# Fitting an antibody to a bacterial DUF4143 domain-containing protein

The surface covered by this antibody Fv ran from β-strands bearing aromatic side chains to a helix that mixed hydrophobic and charged ones. It belonged to a bacterial DUF4143 domain-containing protein.

Target: MVDQVIRILGARNEECFFWSTHAGAELDLLVIRGDHRIGFEIKRTTSPAITPSMRISLSDLNLKSIDVIHAGDKTFQLSEKIRAVALPNLLTDLKKLPKF

Starting binder: VH: EVKLQQSGAELVKPGASVKLSCTASGFGSIIYLIHWVKQRPGQGLEWIGRIVVQLGITKYDPKFQGKATITVDMYSNIAYLRLTSLTSEDTAVYYCGRATLKGTSFLWGAGTTVTVSS VL: DIELTQSPSSVPVTLGESVSISCRSSTSLEEDNSPPLLYWFLQRPGQSPQLLIYYVSNRASGVSDRFSGSGSGTDFTLRISRVEAGDFGVYYCLQNQNGLPTFGSGTKLEIK

The predicted pose of the binder on its target:
């Protein structure tokens, strides 16, 4: 799963940071290119919700956004900086990282 | 068990600078935060600031901007607190604390006593 | 600039009694459907602080079930059941709701 996200973004290994080795509420992947800091959380649920970990991550890591990849069929905003991304829609809704 | 080691007590003169250290042991390469907290004799706890160890991102309470600088040496896994232009108001115990990003774990060091003698 | 005010500032307690400690925030800590980022610490005499409660009501690993946290909005409470000798010290609440942590004023629990 995480490998698919990295491939779609076109991210290099040195641009990727991993937080948790166990499923949970922590950020699964952080991708950094220049000043673009984007977090990814992968959930099995079909009804994702904002968690304390997401709020902490936005603040402590100075993230521009968090994409919560979920098992549902729709992509929608959870808040200004947090988006739920449907797994079936990864190729259409996940954009490659901007060039420098 | 994870245990934070802090540098030893400091006796310094007013106007000087001091650099305190905080070392974590027993963890692998997990991303975490190091917080610094001040406690004057007989008083409560004051948050100074923190650093995201792997990214070098810092944040300070406005009261400590210009007074405190937090850095980390990624090679040695040592976090530092530098205090400048010391006065009697800086006499305190300084604690470091290690937090996971989730904020569900917070491990404290034993503290470092700084005494500014005038 | 979130200020936390604890009450009482000191409370004498007999071993085996139960006690409640209050933490009041200058602004609401409610945001979305997630728990507030409010924490409780105990500092025993001569020791560094210890995390007891995170996210209002969750006990940290190894913390006795005699400790329970509750509250919402601006009012938060730590309850200690059947106080033991190891429970004496100063209790601090802390918030990190806005990414700028602040400690409460502290509540000293002492032997009656």
């Amino acid at each position: 799963m995480v490998d698919q996200v990295i491939r779609i973004l076109g991210a290099r290994n040195e641009e990727c940071f991993f937080w948790s080795t166990h499923a949970g509420a922590e950020l699964d992947l952080l991708v950094i290119r220049g000043d673009h800091r984007i977090g990814f959380e992968i959930k099995r649920t079909t009804s994702p919700a904002i968690t304390p970990s997401m709020r902490i991550s936005l603040s402590d890591l100075n993230l521009k956004s968090i994409d919560v990849i979920h098992a549902g069929d729709k992509t929608f905003q959870l808040s200004e900086k947090i988006r739920a991304v449907a797994l079936p829609n990864l190729l259409t809704d996940l954009k490659k990282l901007p060039k420098f | 068990e994870v245990k934070l080691q802090q540098s030893g007590a400091e006796l310094v003169k007013p106007g000087a600078s001091v650099k305190l250290s905080c070392t974590a042991s027993g963890f692998g390469s997990i991303i975490y935060l190091i917080h610094w907290v001040k406690q004057r004799p007989g008083q409560g706890l004051e948050w100074i600031g923190r650093i995201v160890v792997q990214l070098g991102i810092t944040k300070y309470d406005p009261k400590f901007q210009g007074k405190a600088t937090i850095t980390v040496d990624m090679y040695s896994n040592i976090a530092y607190l530098r205090l400048t232009s010391l006065t009697s108001e800086d006499t305190a115990v300084y604690y470091c604390g290690r937090a996971t990003l989730k904020g569900t774990s917070f491990l404290w060091g034993a503290g470092t006593t700084v005494t500014v003698s005038s | 600039d979130i200020e936390l005010t604890q009450s009482p500032s000191s409370v004498p307690v007999t071993l085996g009694e139960s006690v409640s400690i209050s933490c009041r925030s200058s602004t609401s800590l409610e945001e979305d459907n997630s728990p507030p980022l409010l924490y409780w610490f105990l500092q025993r005499p001569g020791q560094s602080p210890q995390l007891l409660i995170y996210y209002v009501s969750n006990r940290a690993s190894g913390v006795s079930d005699r400790f329970s946290g509750s509250g919402s909005g601006t009012d938060f409470t730590l309850r200690i059941s059947r106080v033991e000798a190891g429970d004496f010290g100063v209790y601090y609440c802390l918030q990190n709701q806005n990414g700028l942590p602040t400690f409460g004023s502290g509540t000293k629990l002492e032997i009656k």

All structures and substitution effects were predicted by computer rather than measured. Residues were numbered sequentially along each chain.

## Round 1

Heavy-chain L55V was combined with light-chain P35M and L37E. The original residues touched, respectively, target F17 and I32, target P52, and target P52 and I56. The target was predicted to find this variant a looser partner than the parent sequence. No reliable complex emerged, although lost hydrophobic contact was a plausible cause.

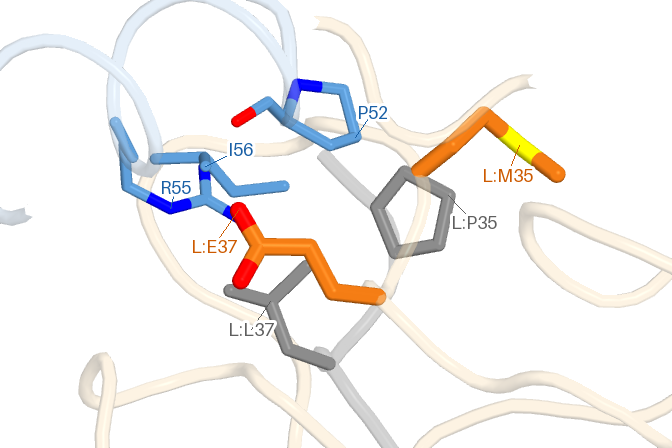
Light-chain L37E and P35M near target P52, R55 and I56, with old side chains gray, new ones orange and target residues blue. The close-ups each come from a single predicted structure, whose polar contacts are dashed; a bond that most other predictions lack is treated as absent in the text.

## Round 2

Heavy-chain L33W and K102I accompanied light-chain L37Y. L33 had rested on target D60, K102 had grazed target A25, E26, S53 and I56, and L37 had covered target P52 and I56. This variant's predicted binding was far weaker than that of the parent sequence. Its placement was uncertain, but the larger rings may have crowded the helix.

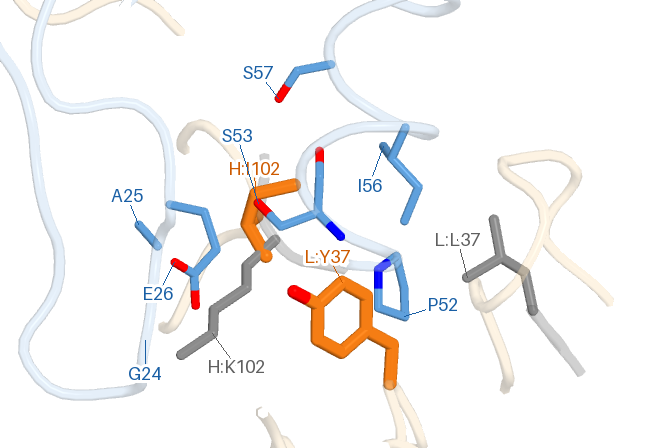
Heavy-chain K102I and light-chain L37Y near target E26, P52, S53 and I56.

## Round 3

Heavy-chain I30L, I57T and L101F came together. I30 had brushed target W19, I57 had met target R37 and L61, and L101 had met target W19 and L61. With these applied, predicted binding went down. No dependable structure was available to explain why.

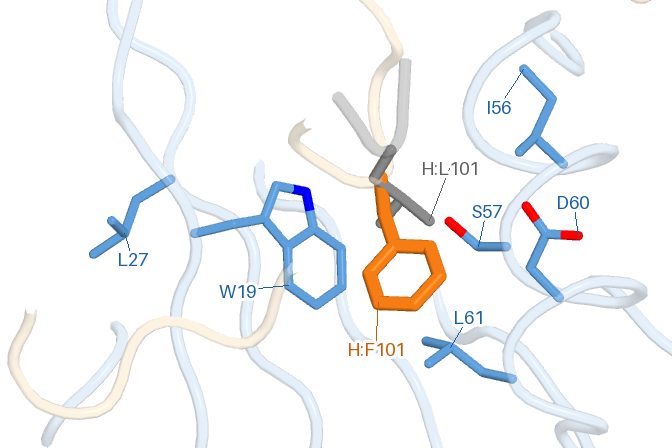
Heavy-chain L101F near target W19, I56 and L61.

## Round 4

Heavy-chain R50H replaced an arginine salt-bridged to target D60, and light-chain L37S a leucine lying against target P52 and I56. The target was expected to find this an essentially unchanged partner, and the parent sequence was kept. H50 still touched target D60, while S37 hydrogen-bonded to target R55. New salt bridges, from heavy-chain K59 to target D60 and heavy-chain K102 to target E41, may have offset the losses.

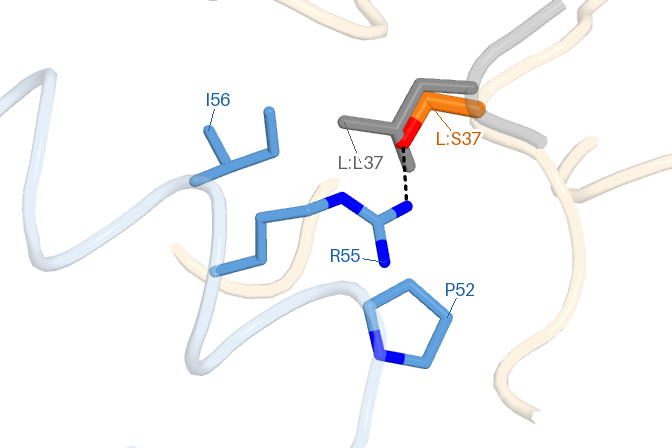
Light-chain L37S near target P52, R55 and I56.

## Round 5

Heavy-chain I31F and L55S joined light-chain S34D. I31 had contacted target F17 and W19, L55 target F17 and I32, and S34 target T51 and P52. Binding was computed to be far weaker than that of the parent sequence. The pose was unresolved, though serine would be expected to cover the hydrophobic strands poorly.

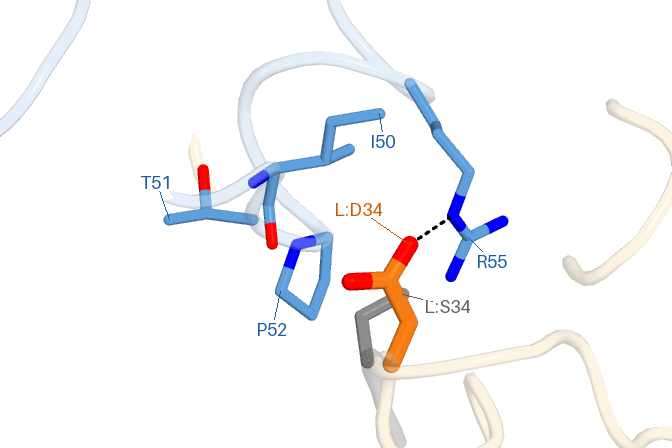
Light-chain S34D near target T51, P52 and R55.

## Round 6

Heavy-chain R50S removed the arginine paired with target D60, while heavy-chain G103S altered a residue without consistent target contact. Modelled binding went down. With no trustworthy pose, the loss could not be traced to either substitution.

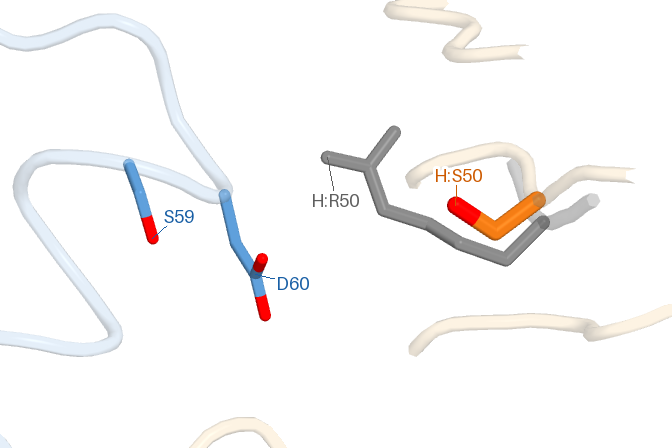
Heavy-chain R50S near target S59 and D60.

## Round 7

Heavy-chain I31M changed a residue resting on target F17 and W19, and light-chain E31V one salt-bridged to target R55. The target was predicted to find this a tighter partner, and it became the parent sequence.

M31 lay against target W19 and L61, and V31 against target R55. Light-chain Q97 gained a hydrogen bond to target R55, and heavy-chain L101 a backbone hydrogen bond to target S53. Flexible methionine may have fitted between strand and helix, while valine may have suited arginine's nonpolar stem, but neither was tested alone.

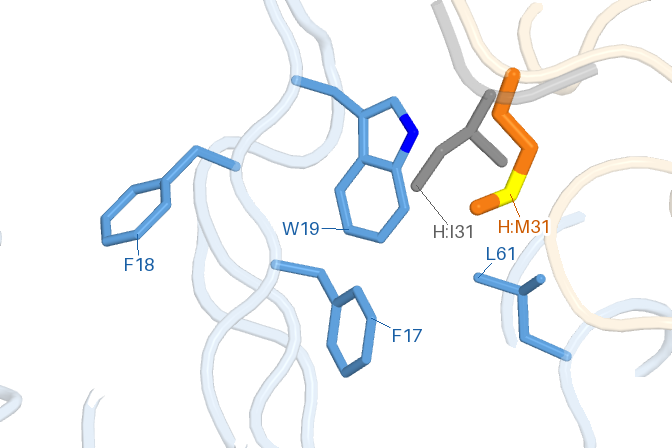
Heavy-chain I31M near target F17, W19 and L61.

## Round 8

Heavy-chain R50H returned with light-chain S34M and Y39M. R50 had paired with target D60, S34 had touched target I50 and hydrogen-bonded to target R55, and Y39 had skimmed target I56. Predicted binding was weaker than that of the parent sequence.

M34 contacted target I50, T51 and R55, but that arginine lost its hydrogen bonds to light-chain positions 34, 35 and 97. A new salt bridge from light-chain D32 apparently did not compensate.

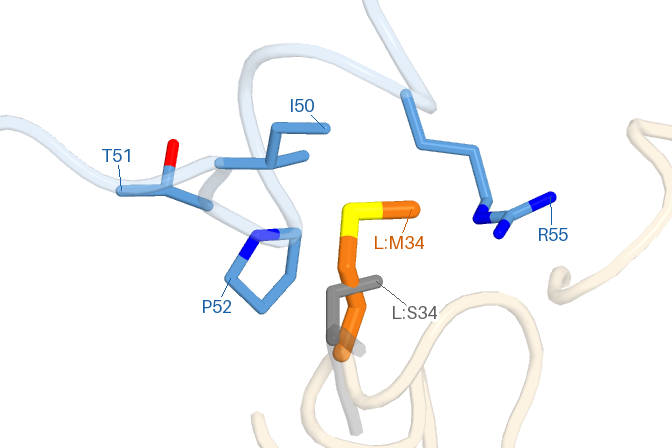
Light-chain S34M near target I50, T51 and R55.

## Round 9

Heavy-chain I30T and G103V altered marginal contacts, the first with target W19 and S20, the second with target I56. Computed binding fell. V103 settled against target I56, but heavy-chain L101 lost its backbone bond to target S53, and heavy-chain K102 its packing against target E26. Replacing flexible glycine may have distorted CDR-H3.

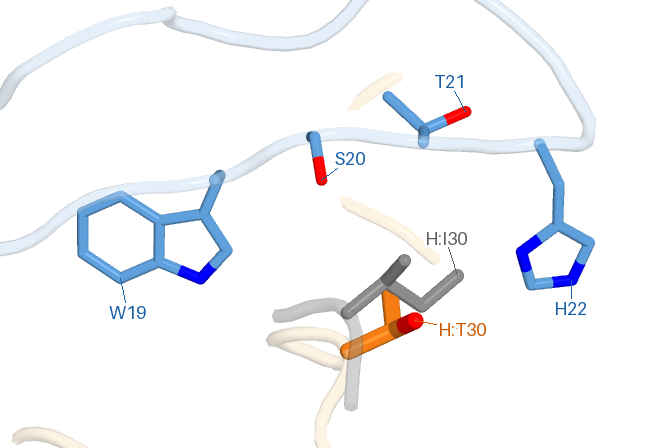
Heavy-chain I30T near target W19, S20 and H22.

## Round 10

Heavy-chain I30T and M31S accompanied light-chain P36Q. I30 had grazed target W19 and S20, M31 had covered target W19 and L61, and P36 had brushed target R55. The target was expected to find this a looser partner. T30 met target S20 and T21, and S31 hydrogen-bonded to target W19. These gains perhaps failed to repay the loss of methionine's reach to target L61 and of the backbone bond to target S53.

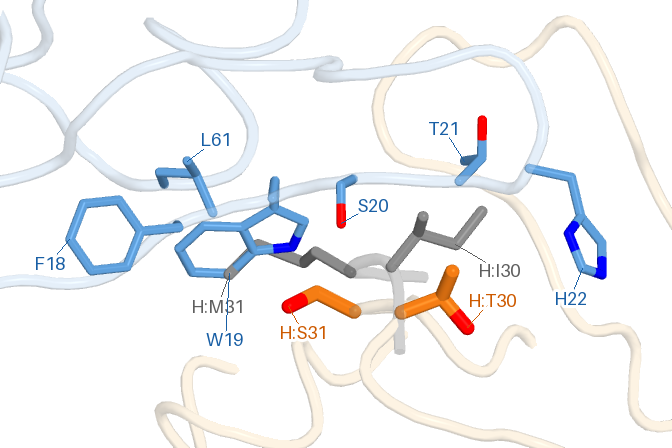
Heavy-chain M31S and I30T near target W19, S20, T21 and L61.

## Round 11

Heavy-chain L101I joined light-chain P35E and L37I. L101 had touched target L61 and P35 target P52, with backbone hydrogen bonds to target S53 and R55, respectively. L37 had covered target P52, R55 and I56. Predicted binding was stronger than that of the parent sequence, and all three were carried forward.

I101 contacted both target W19 and L61, E35 preserved the backbone bond, and I37 stayed on target R55 and I56. Heavy-chain K102 gained a salt bridge to target D28. Altered branching may have refined the fit while conserving hydrophobicity.

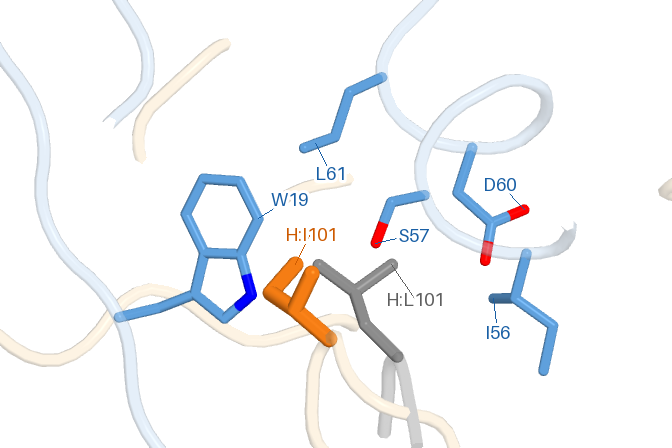
Heavy-chain L101I near target W19, I56 and L61.

## Round 12

Heavy-chain S29L and T100N changed residues lacking steady target contacts, while light-chain Q97V replaced one hydrogen-bonded to target R55. Predicted binding went up sharply, and this variant became the parent sequence.

N100 hydrogen-bonded to target E26, whereas L29 made no consistent contact and V97 only grazed target R55. Heavy-chain Y32, V52 and Q54 gained contacts with target T21, D60 and F17, respectively. Asparagine's amide suits a carboxylate and may have helped, but its contribution was not isolated.

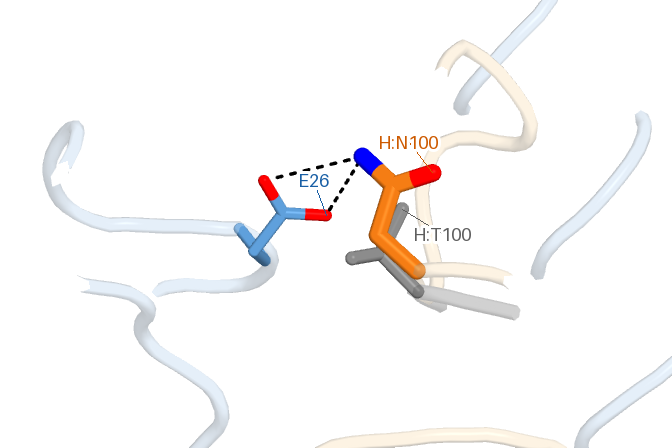
Heavy-chain T100N near target E26.

## Round 13

Heavy-chain L33F and V52M came with light-chain S34R. L33 had touched target D60, and V52 target D60 and L61. S34 had met target I50 and T51 and hydrogen-bonded to target R55. The target was predicted to find this a far looser partner.

F33 reached target L61, M52 target W19, and R34 the backbone of target L78. However, heavy-chain Q54 lost its bond to the backbone of target F18, and light-chain V31 and D32 lost their packing. The added bulk may have displaced neighboring residues.

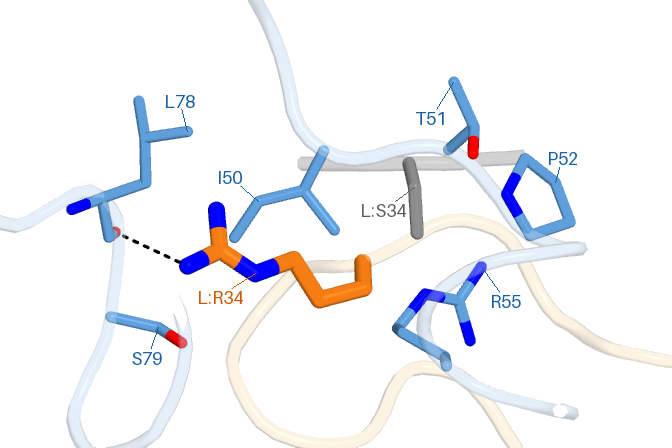
Light-chain S34R near target I50, R55 and L78.

## Round 14

Heavy-chain L55P and I101V accompanied light-chain S34P. L55 had covered target F17, W19 and I32, I101 had engaged target W19 and E26, and S34 target I50, T51 and R55. Modelled binding was far weaker than that of the parent sequence. No reliable pose emerged, but proline restricts the backbone and may have reshaped these loops.

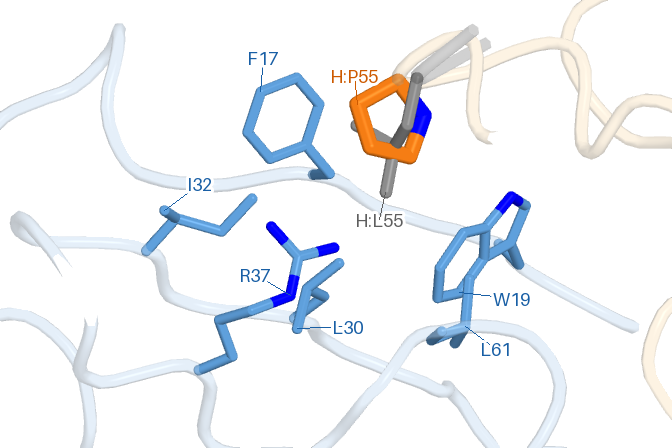
Heavy-chain L55P near target F17, W19 and I32.

## Round 15

Heavy-chain R50S joined light-chain V31A and D32E, replacing residues that contacted target D60, R55 and I50, respectively. Predicted binding stayed about flat, and the parent sequence was retained. S50 lost steady contact, A31 remained on target R55, and E32 touched the target only lightly. Heavy-chain K59 gained hydrogen bonds to target S59 and N62, possibly compensating.

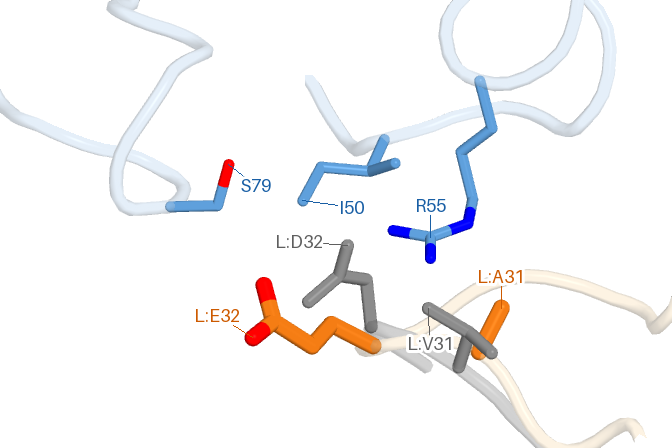
Light-chain D32E and V31A near target I50, R55 and S79.

## What the predictions favored

The best design came from round 12 and was predicted to bind far better than the start. It carried heavy-chain S29L, I31M, T100N and L101I, and light-chain E31V, P35E, L37I and Q97V.

Final binder: VH: EVKLQQSGAELVKPGASVKLSCTASGFGLIMYLIHWVKQRPGQGLEWIGRIVVQLGITKYDPKFQGKATITVDMYSNIAYLRLTSLTSEDTAVYYCGRANIKGTSFLWGAGTTVTVSS VL: DIELTQSPSSVPVTLGESVSISCRSSTSLEVDNSEPILYWFLQRPGQSPQLLIYYVSNRASGVSDRFSGSGSGTDFTLRISRVEAGDFGVYYCLQNVNGLPTFGSGTKLEIK

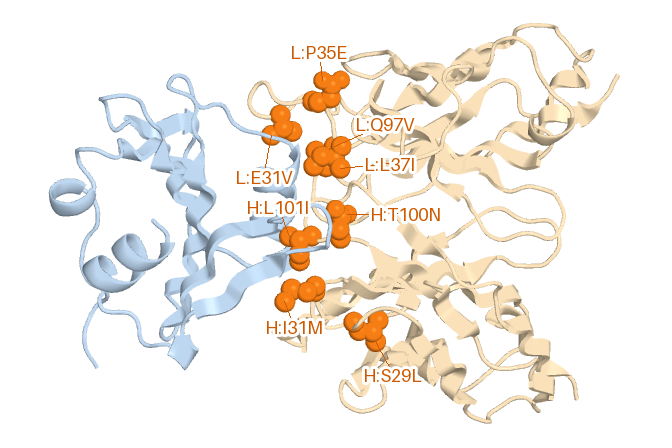
The final complex, with the target pale blue, the binder pale orange and substituted side chains as orange spheres.

Because substitutions came in groups, each positional preference remained an inference. The predictions favored aliphatic side chains or methionine at heavy-chain 31, 52, 55, 57 and 101, covering target F17, W19, I32 and L61, and a hydrogen-bond donor at heavy-chain 100 facing target E26. Around target P52, R55 and I56, they favored compact hydrophobic residues at light-chain 31 and 37, a small hydrogen-bonding serine at light-chain 34, and the retained tyrosine at light-chain 55.

The original salt bridges appeared replaceable: light-chain E31 was lost in an improved design, and heavy-chain R50 in two neutral ones where heavy-chain K59 gained contacts. The predictions disfavored combinations that put aromatic bulk at heavy-chain 33, shortened heavy-chain L55, or replaced heavy-chain I30, heavy-chain G103 or light-chain S34.